The target is an Hpt domain-containing protein from a Gemmatimonadota bacterium.

Target sequence: MTAAFIPSGQPEPEFMARIREMFVEGLPDRLARMRRGLERVEADLREGRPPAAHGVEDLFLAAHSLKGTAPSVGAVDVGWESGRLSETAEDWSPENPPDPDQLTRARSALSRVEQACEAYRSQWAAAQGPPSDSGTDTRSG

Starting nanobody (numbered sequentially, like the target): QVQLQESGGGLVQAGGSLRLSCAVSGITIFSALMYWYRQAPGKQRELVAIILDDDSADYADSAKGRFTISRDNTKNTVYLQMDNLKPEDTAVYYCNARAFGAEYWGQGTQVTVSS

Backbone model:
């Protein structure tokens, strides 16, 4: 008898590949949002101001979203590191600014999210190269 | 306790349209991958559509061009707009959420397309 989790069949491999591709394509924007959010919080506090709500929001929401979704595409480390970042920032607000230890932890966690995303992206790129088109990687953007 | 509740199913003639809704409580769909599955009599359950947390979406080949998945984060609700329905679309349609390492299912809503 299953209580909280019901194992299900995985979607077909080609469908899962498309889902992973969509997830990977979205990572740069999410990382940039987290980075900009943390940078804004740090800048506000350096200037003696409370952190802007949108800076905290950019950091927390992007991290929280990855915490929730990354495990479903096999990005377990991305999910775990994003979870630690979101937990660090979850109570931050203009009325409850982070202290220096929290900023240090958030900066370290963001670095680990970035590393986990890069590792996942590299594994995804290697797995998607069939024998006939493991060719040149061309990026723009 | 997380609950997914589908609605909007029913009987429709071929060529018609239906919109399914999945109202979610207990988790925020903002942090979830949301899926629609269907199961026809005597067949295995199959994936129909997925929407990611950034609103990007994809579809099974049988649904492309006819079905549209969407969501409204303010109502914590996911939708499946089904157009140009065919008798082959007759099935129980299930909403599924995957978030925070867990998976949740609704009870399903019956869609019947008459020829």
């Amino acid at each position: 008898m299953t209580a909280a989790f019901i194992p299900s069949g995985q979607p077909e491999p080609e469908f899962m590949a498309r889902i992973r591709e969509m997830f990977v394509e979205g990572l740069p924007d999410r990382l940039a949002r987290m980075r900009r959010g943390l940078e804004r919080v740090e800048a506000d506090l350096r200037e003696g101001r409370p952190p802007a709500a949108h800076g905290v929001e950019d950091l927390f929401l992007a991290a929280h979203s990855l915490k929730g979704t990354a495990p479903s595409v096999g990005a377990v480390d991305v999910g775990w590191e994003s979870g630690r970042l979101s937990e660090t920032a979850e109570d931050w607000s203009p009325e409850n600014p982070p202290d220096p230890d929290q900023l240090t932890r958030a900066r370290s966690a963001l670095s680990r999210v970035e590393q986990a995303c890069e590792a996942y992206r590299s594994q995804w790129a290697a797995a998607q190269g069939p024998p006939s088109d493991s060719g040149t990687d061309t990026r723009s953007g | 306790q997380v609950q997914l509740q589908e609605s909007g199913g029913g009987l429709v003639q071929a060529g018609g349209s239906l919109r399914l809704s999945c109202a979610v409580s207990g988790i925020t769909i903002f942090s979830a991958l949301m899926y629609w599955y269907r199961q026809a009599p005597g067949k295995q359950r199959e994936l129909v559509a997925i929407i990611l947390d950034d609103d990007s979406a994809d579809y099974a080949d049988s649904a492309k061009g006819r079905f549209t998945i969407s969501r409204d984060n303010t109502k914590n609700t996911v939708y499946l707009q089904m157009d140009n329905l065919k008798p082959e679309d007759t099935a129980v349609y299930y909403c599924n959420a995957r978030a925070f390492g867990a998976e949740y299912w609704g009870q399903g809503t019956q869609v019947t397309v008459s020829s």

All structures here, and all verdicts on whether an edit strengthens, weakens or preserves binding, are computed rather than measured.

The first candidate changes the starting nanobody from F to H at position 100, in CDR3. F100 rests against target H64, K67 and G68 and forms a backbone-to-backbone hydrogen bond with G68. The edit is predicted to make the binder looser, and the starting design remains the current lead. No reliable pose emerges, but the smaller, more polar ring may cover this helical surface less well.

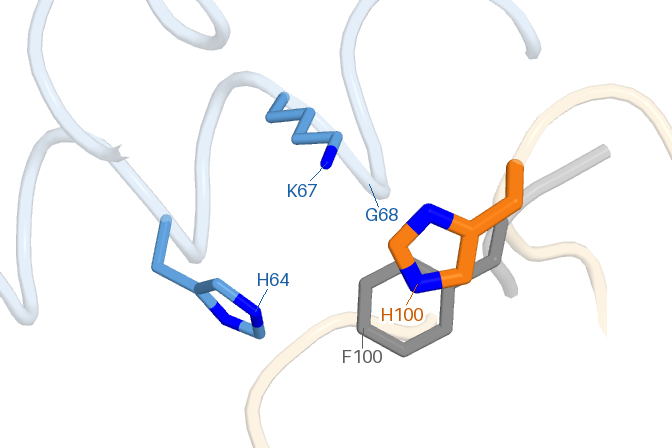
F to H at position 100 beside target H64, K67 and G68, with the old side chain gray, the new one orange and target residues blue. Dashes in these pictures mark polar contacts in a single prediction; the discussion ignores those that don't recur across predictions.

Next comes S to R at position 31, in CDR1, where the serine only grazes target H64, S65, G68 and T69. Versus the current lead, this variant is predicted to be the weaker binder and is dropped. Its placement is uncertain; arginine may be too bulky so close to the helix.

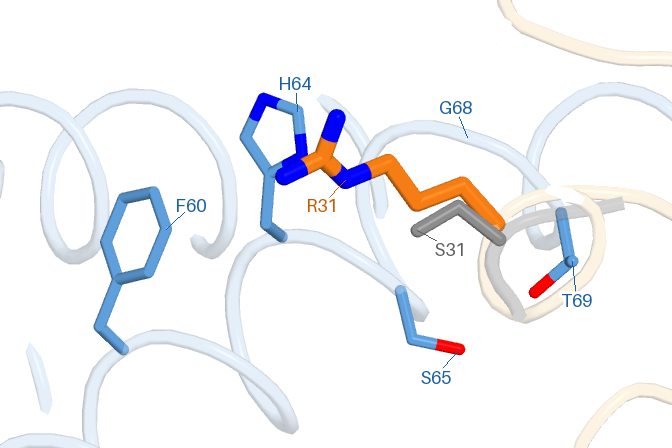
S to R at position 31, with target F60, H64, S65, G68 and T69.

D to L at position 53 replaces a CDR2 aspartate that forms a salt bridge with target R30, hydrogen-bonds to S65 and contacts T69. The predicted binding outlook is negative, so the aspartate stays. Leucine lies against R30 and S65 without bonding to either, and binder D54 also loses its salt bridge to R30. A nonpolar side chain probably leaves these polar partners unsatisfied.

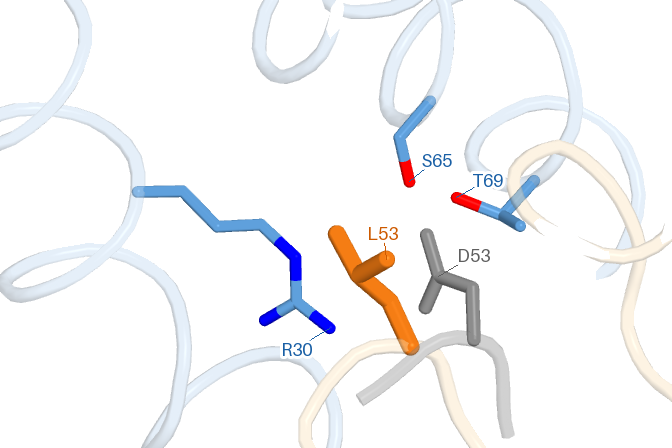
D to L at position 53, with target R30, S65 and T69.

L to V at position 52 shortens a CDR2 side chain that sits against target M22. In the computed evaluation, the edit hurts binding and is discarded. No dependable pose is found, though the shorter, β-branched valine may fail to reach the methionine.

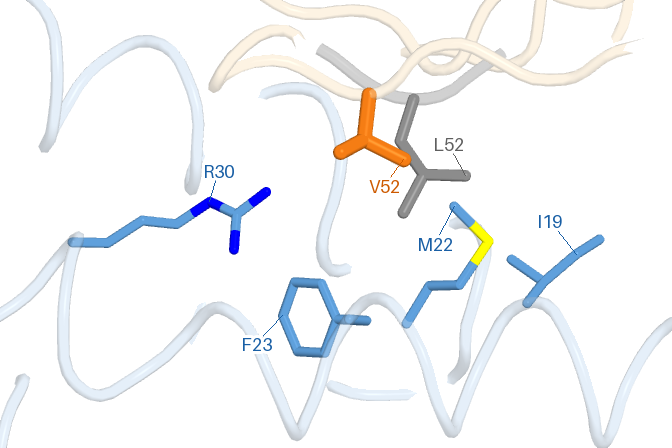
L to V at position 52, with target I19, M22, F23 and R30.

D to N at position 58 neutralizes a CDR2 residue that contacts target F15, R18 and M22 and forms a salt bridge with R18. The edit is expected to leave binding neither tighter nor looser, and the current lead stands. Asparagine keeps contact with R18 and M22 but loses F15 and the salt bridge, while binder W105 picks up target I6. The charge pair appears dispensable, unless the new contact offsets its loss.

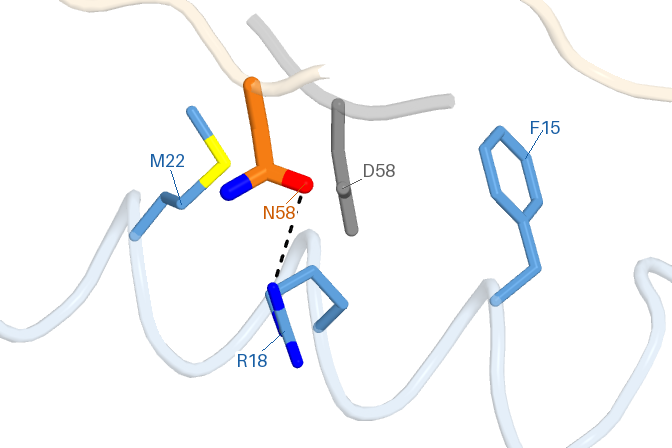
D to N at position 58, with target F15, R18 and M22.

D to S at position 53 again replaces the aspartate that engages target R30, S65 and T69. This variant is predicted to bind about as well as the current lead and is not adopted. Serine hydrogen-bonds to R30 and S65, although binder D54 again loses its salt bridge. Taken with the leucine result, this suggests that hydrogen bonding matters more here than charge.

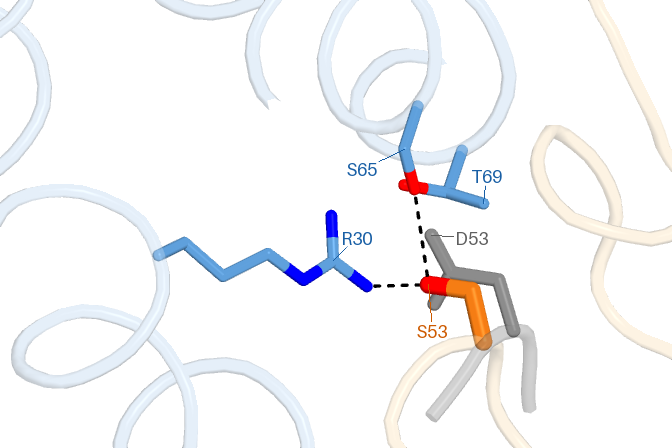
D to S at position 53, with target R30, S65 and T69.

A to N at position 32 enlarges a CDR1 residue in marginal contact with target T69. The modelled outlook for binding is unfavorable, and alanine is retained. Asparagine makes the same faint contact, so the contacts do not explain the decline.

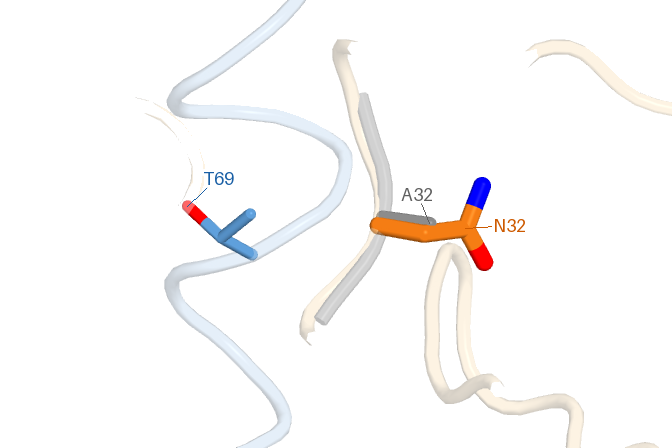
A to N at position 32, with target T69.

S to D at position 56 adds a charge in CDR2, where the serine brushes target M22. By computation, the edit neither helps nor hurts binding, and it is not carried forward. Aspartate makes fuller contact with M22, but a carboxylate presumably gains little from a nonpolar neighbor.

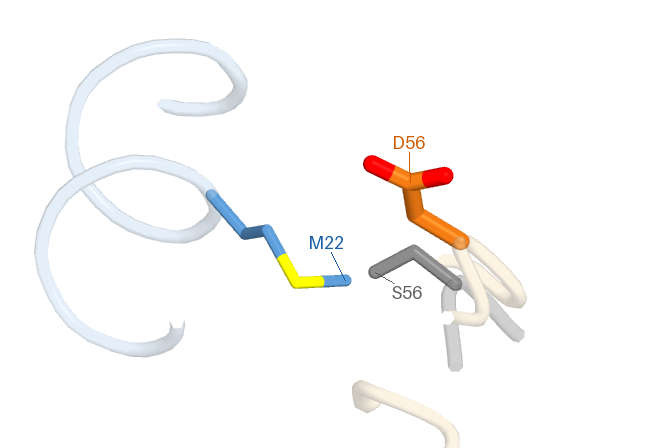
S to D at position 56, with target M22.

L to N at position 33 swaps a CDR1 leucine lying against target T69 and S72 for a polar residue of similar size. The edit is predicted to loosen binding relative to the current lead and is set aside. Asparagine still contacts T69 and hydrogen-bonds to S72, which apparently does not repay the loss of hydrophobic surface.

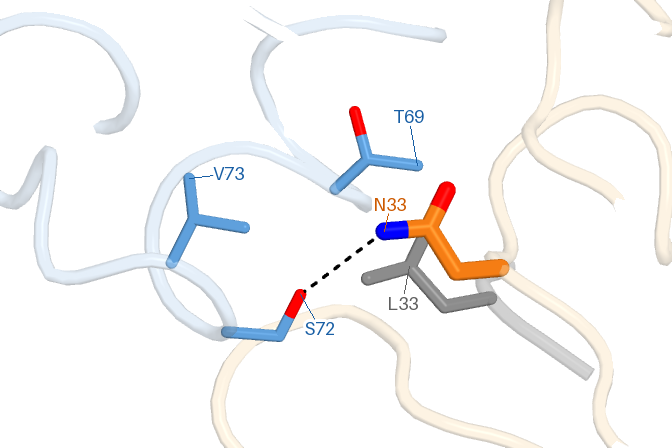
L to N at position 33, with target T69, S72 and V73.

F to Y at position 30 adds a hydroxyl to a CDR1 ring that rests on target L61 and S65. This variant is predicted to be the stronger binder and becomes the current lead. Tyrosine keeps both contacts, and its backbone hydrogen-bonds to S65. The gain may reflect a better-seated loop, since the new bond does not involve the added hydroxyl.

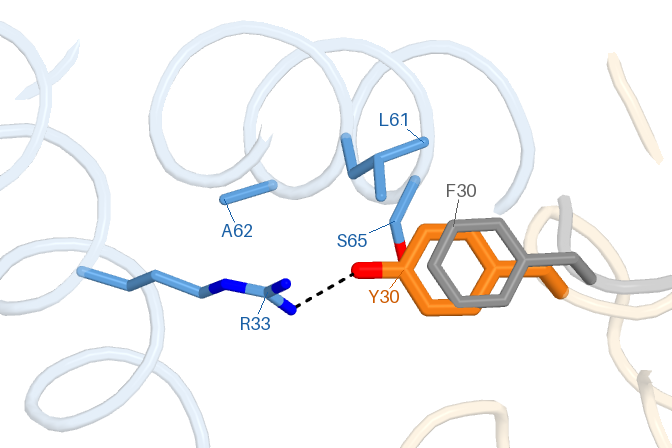
F to Y at position 30, with target R33, L61, A62 and S65.

Y to H at position 35 shrinks a CDR1 ring that lightly touches target I19. The computed binding outlook is negative, so Y35 stays. Histidine has no persistent contact with the target. The larger ring may help fill the space beside I19 or support neighboring binder residues.

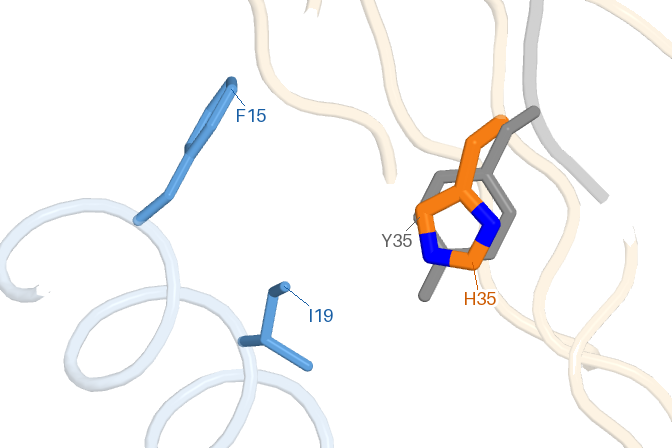
Y to H at position 35, with target F15 and I19.

L to F at position 33 puts an aromatic ring in place of the leucine that contacts target T69 and S72. In the modelled comparison, the edit helps binding by a large margin, and this candidate becomes the current lead. Phenylalanine keeps both contacts and also reaches target I19 and V73, while binder framework residue Y37 gains a hydrogen bond to the backbone of target G9. The ring likely fills a hydrophobic recess between helices, consistent with the poorer result for asparagine.

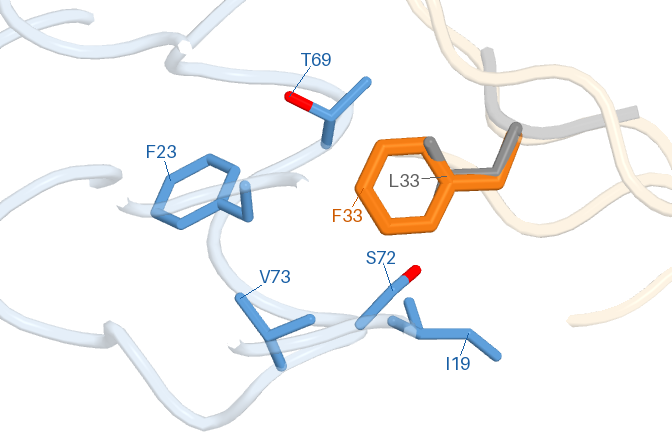
L to F at position 33, with target I19, F23, T69, S72 and V73.

S to G at position 31 removes a side chain that, in the current lead, hydrogen-bonds to the backbone of target H64. The edit is expected to make the binder looser and is dropped. Glycine only skims target S65, G68 and T69. Elsewhere, binder Y37 loses its bond to target G9 and D54 its contact with target R30, while W105 gains target I6. The lost bonds and a more flexible loop could both contribute; with arginine also disfavored, serine's intermediate size may suit this position.

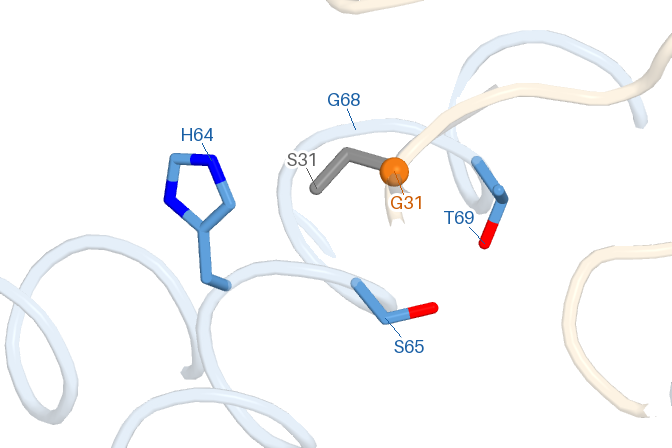
S to G at position 31, with target H64, S65, G68 and T69.

D to E at position 58 lengthens the acidic residue that contacts target F15, R18 and M22. The variant is predicted to be an equally good binder, and the current lead is unchanged. Glutamate preserves these contacts and the R18 salt bridge, suggesting that the site tolerates a little extra length.

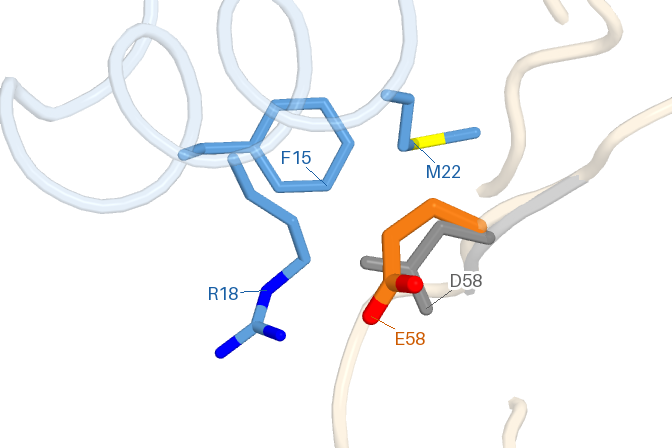
D to E at position 58, with target F15, R18 and M22.

R to Q at position 98 replaces a CDR3 arginine that lies against target F5 and hydrogen-bonds to the backbone of G9. The predicted binding outlook is positive, and this candidate becomes the current lead. Glutamine contacts target F5 and P7 and hydrogen-bonds to S72. Binder E103 also meets P7, and the backbone of binder Y59 bonds to target R18, although binder K64 comes near that like-charged arginine. Binder S31 loses its bond to target H64, and D54 its contact with target R30. The shorter, neutral side chain may fit better between the target's N-terminal loop and the helix bearing S72.

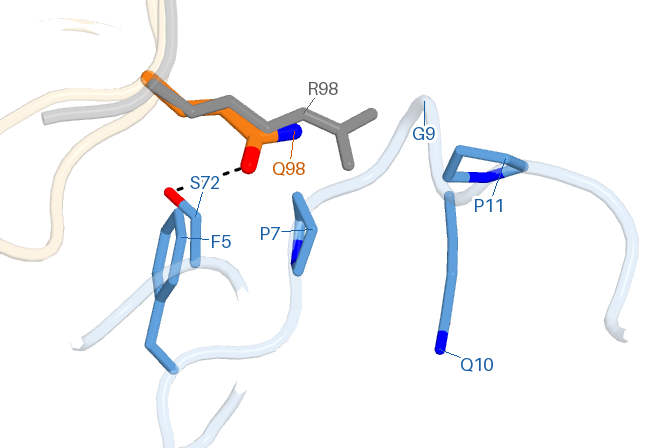
R to Q at position 98, with target F5, P7, G9, Q10, P11 and S72.

The best design overall carries F to Y at position 30, L to F at position 33 and R to Q at position 98. It is predicted to bind far better than the starting nanobody, and its interface is modelled with confidence.

Final sequence: QVQLQESGGGLVQAGGSLRLSCAVSGITIYSAFMYWYRQAPGKQRELVAIILDDDSADYADSAKGRFTISRDNTKNTVYLQMDNLKPEDTAVYYCNAQAFGAEYWGQGTQVTVSS

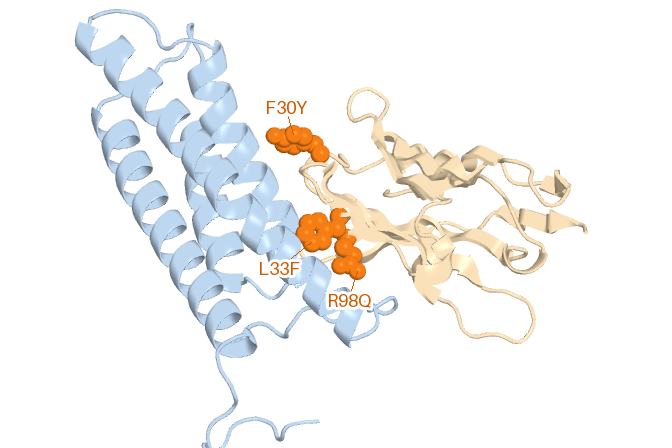
The whole final complex, with the target pale blue, the binder pale orange and side chains that differ from the start as orange spheres.

For this target, the predictions favor a hydrophobic center bordered by hydrogen bonds. At the center, they favor phenylalanine at binder position 33, reaching target I19, T69, S72 and V73, and leucine at 52, against target M22 and F23. Binder L47 and I50, neither of them varied, extend this surface over target P11, F15 and I19. Phenylalanine at 100 suits target H64, K67 and G68, while tyrosine at 30 covers target L61 and S65 and, in the final model, hydrogen-bonds to target R33.

At the borders, the predictions favor a hydrogen-bonding residue at binder position 53, either aspartate or serine, facing target R30 and S65. They prefer glutamine to arginine at 98, beside the target's N-terminal loop, which binder Y37, E103 and W105 also engage. Position 58 accepts aspartate, glutamate or asparagine, and 56 accepts serine or aspartate. The predictions disfavor histidine in place of the rings at 35 and 100, asparagine at 32 or 33, valine at 52, leucine at 53, and either arginine or glycine at 31.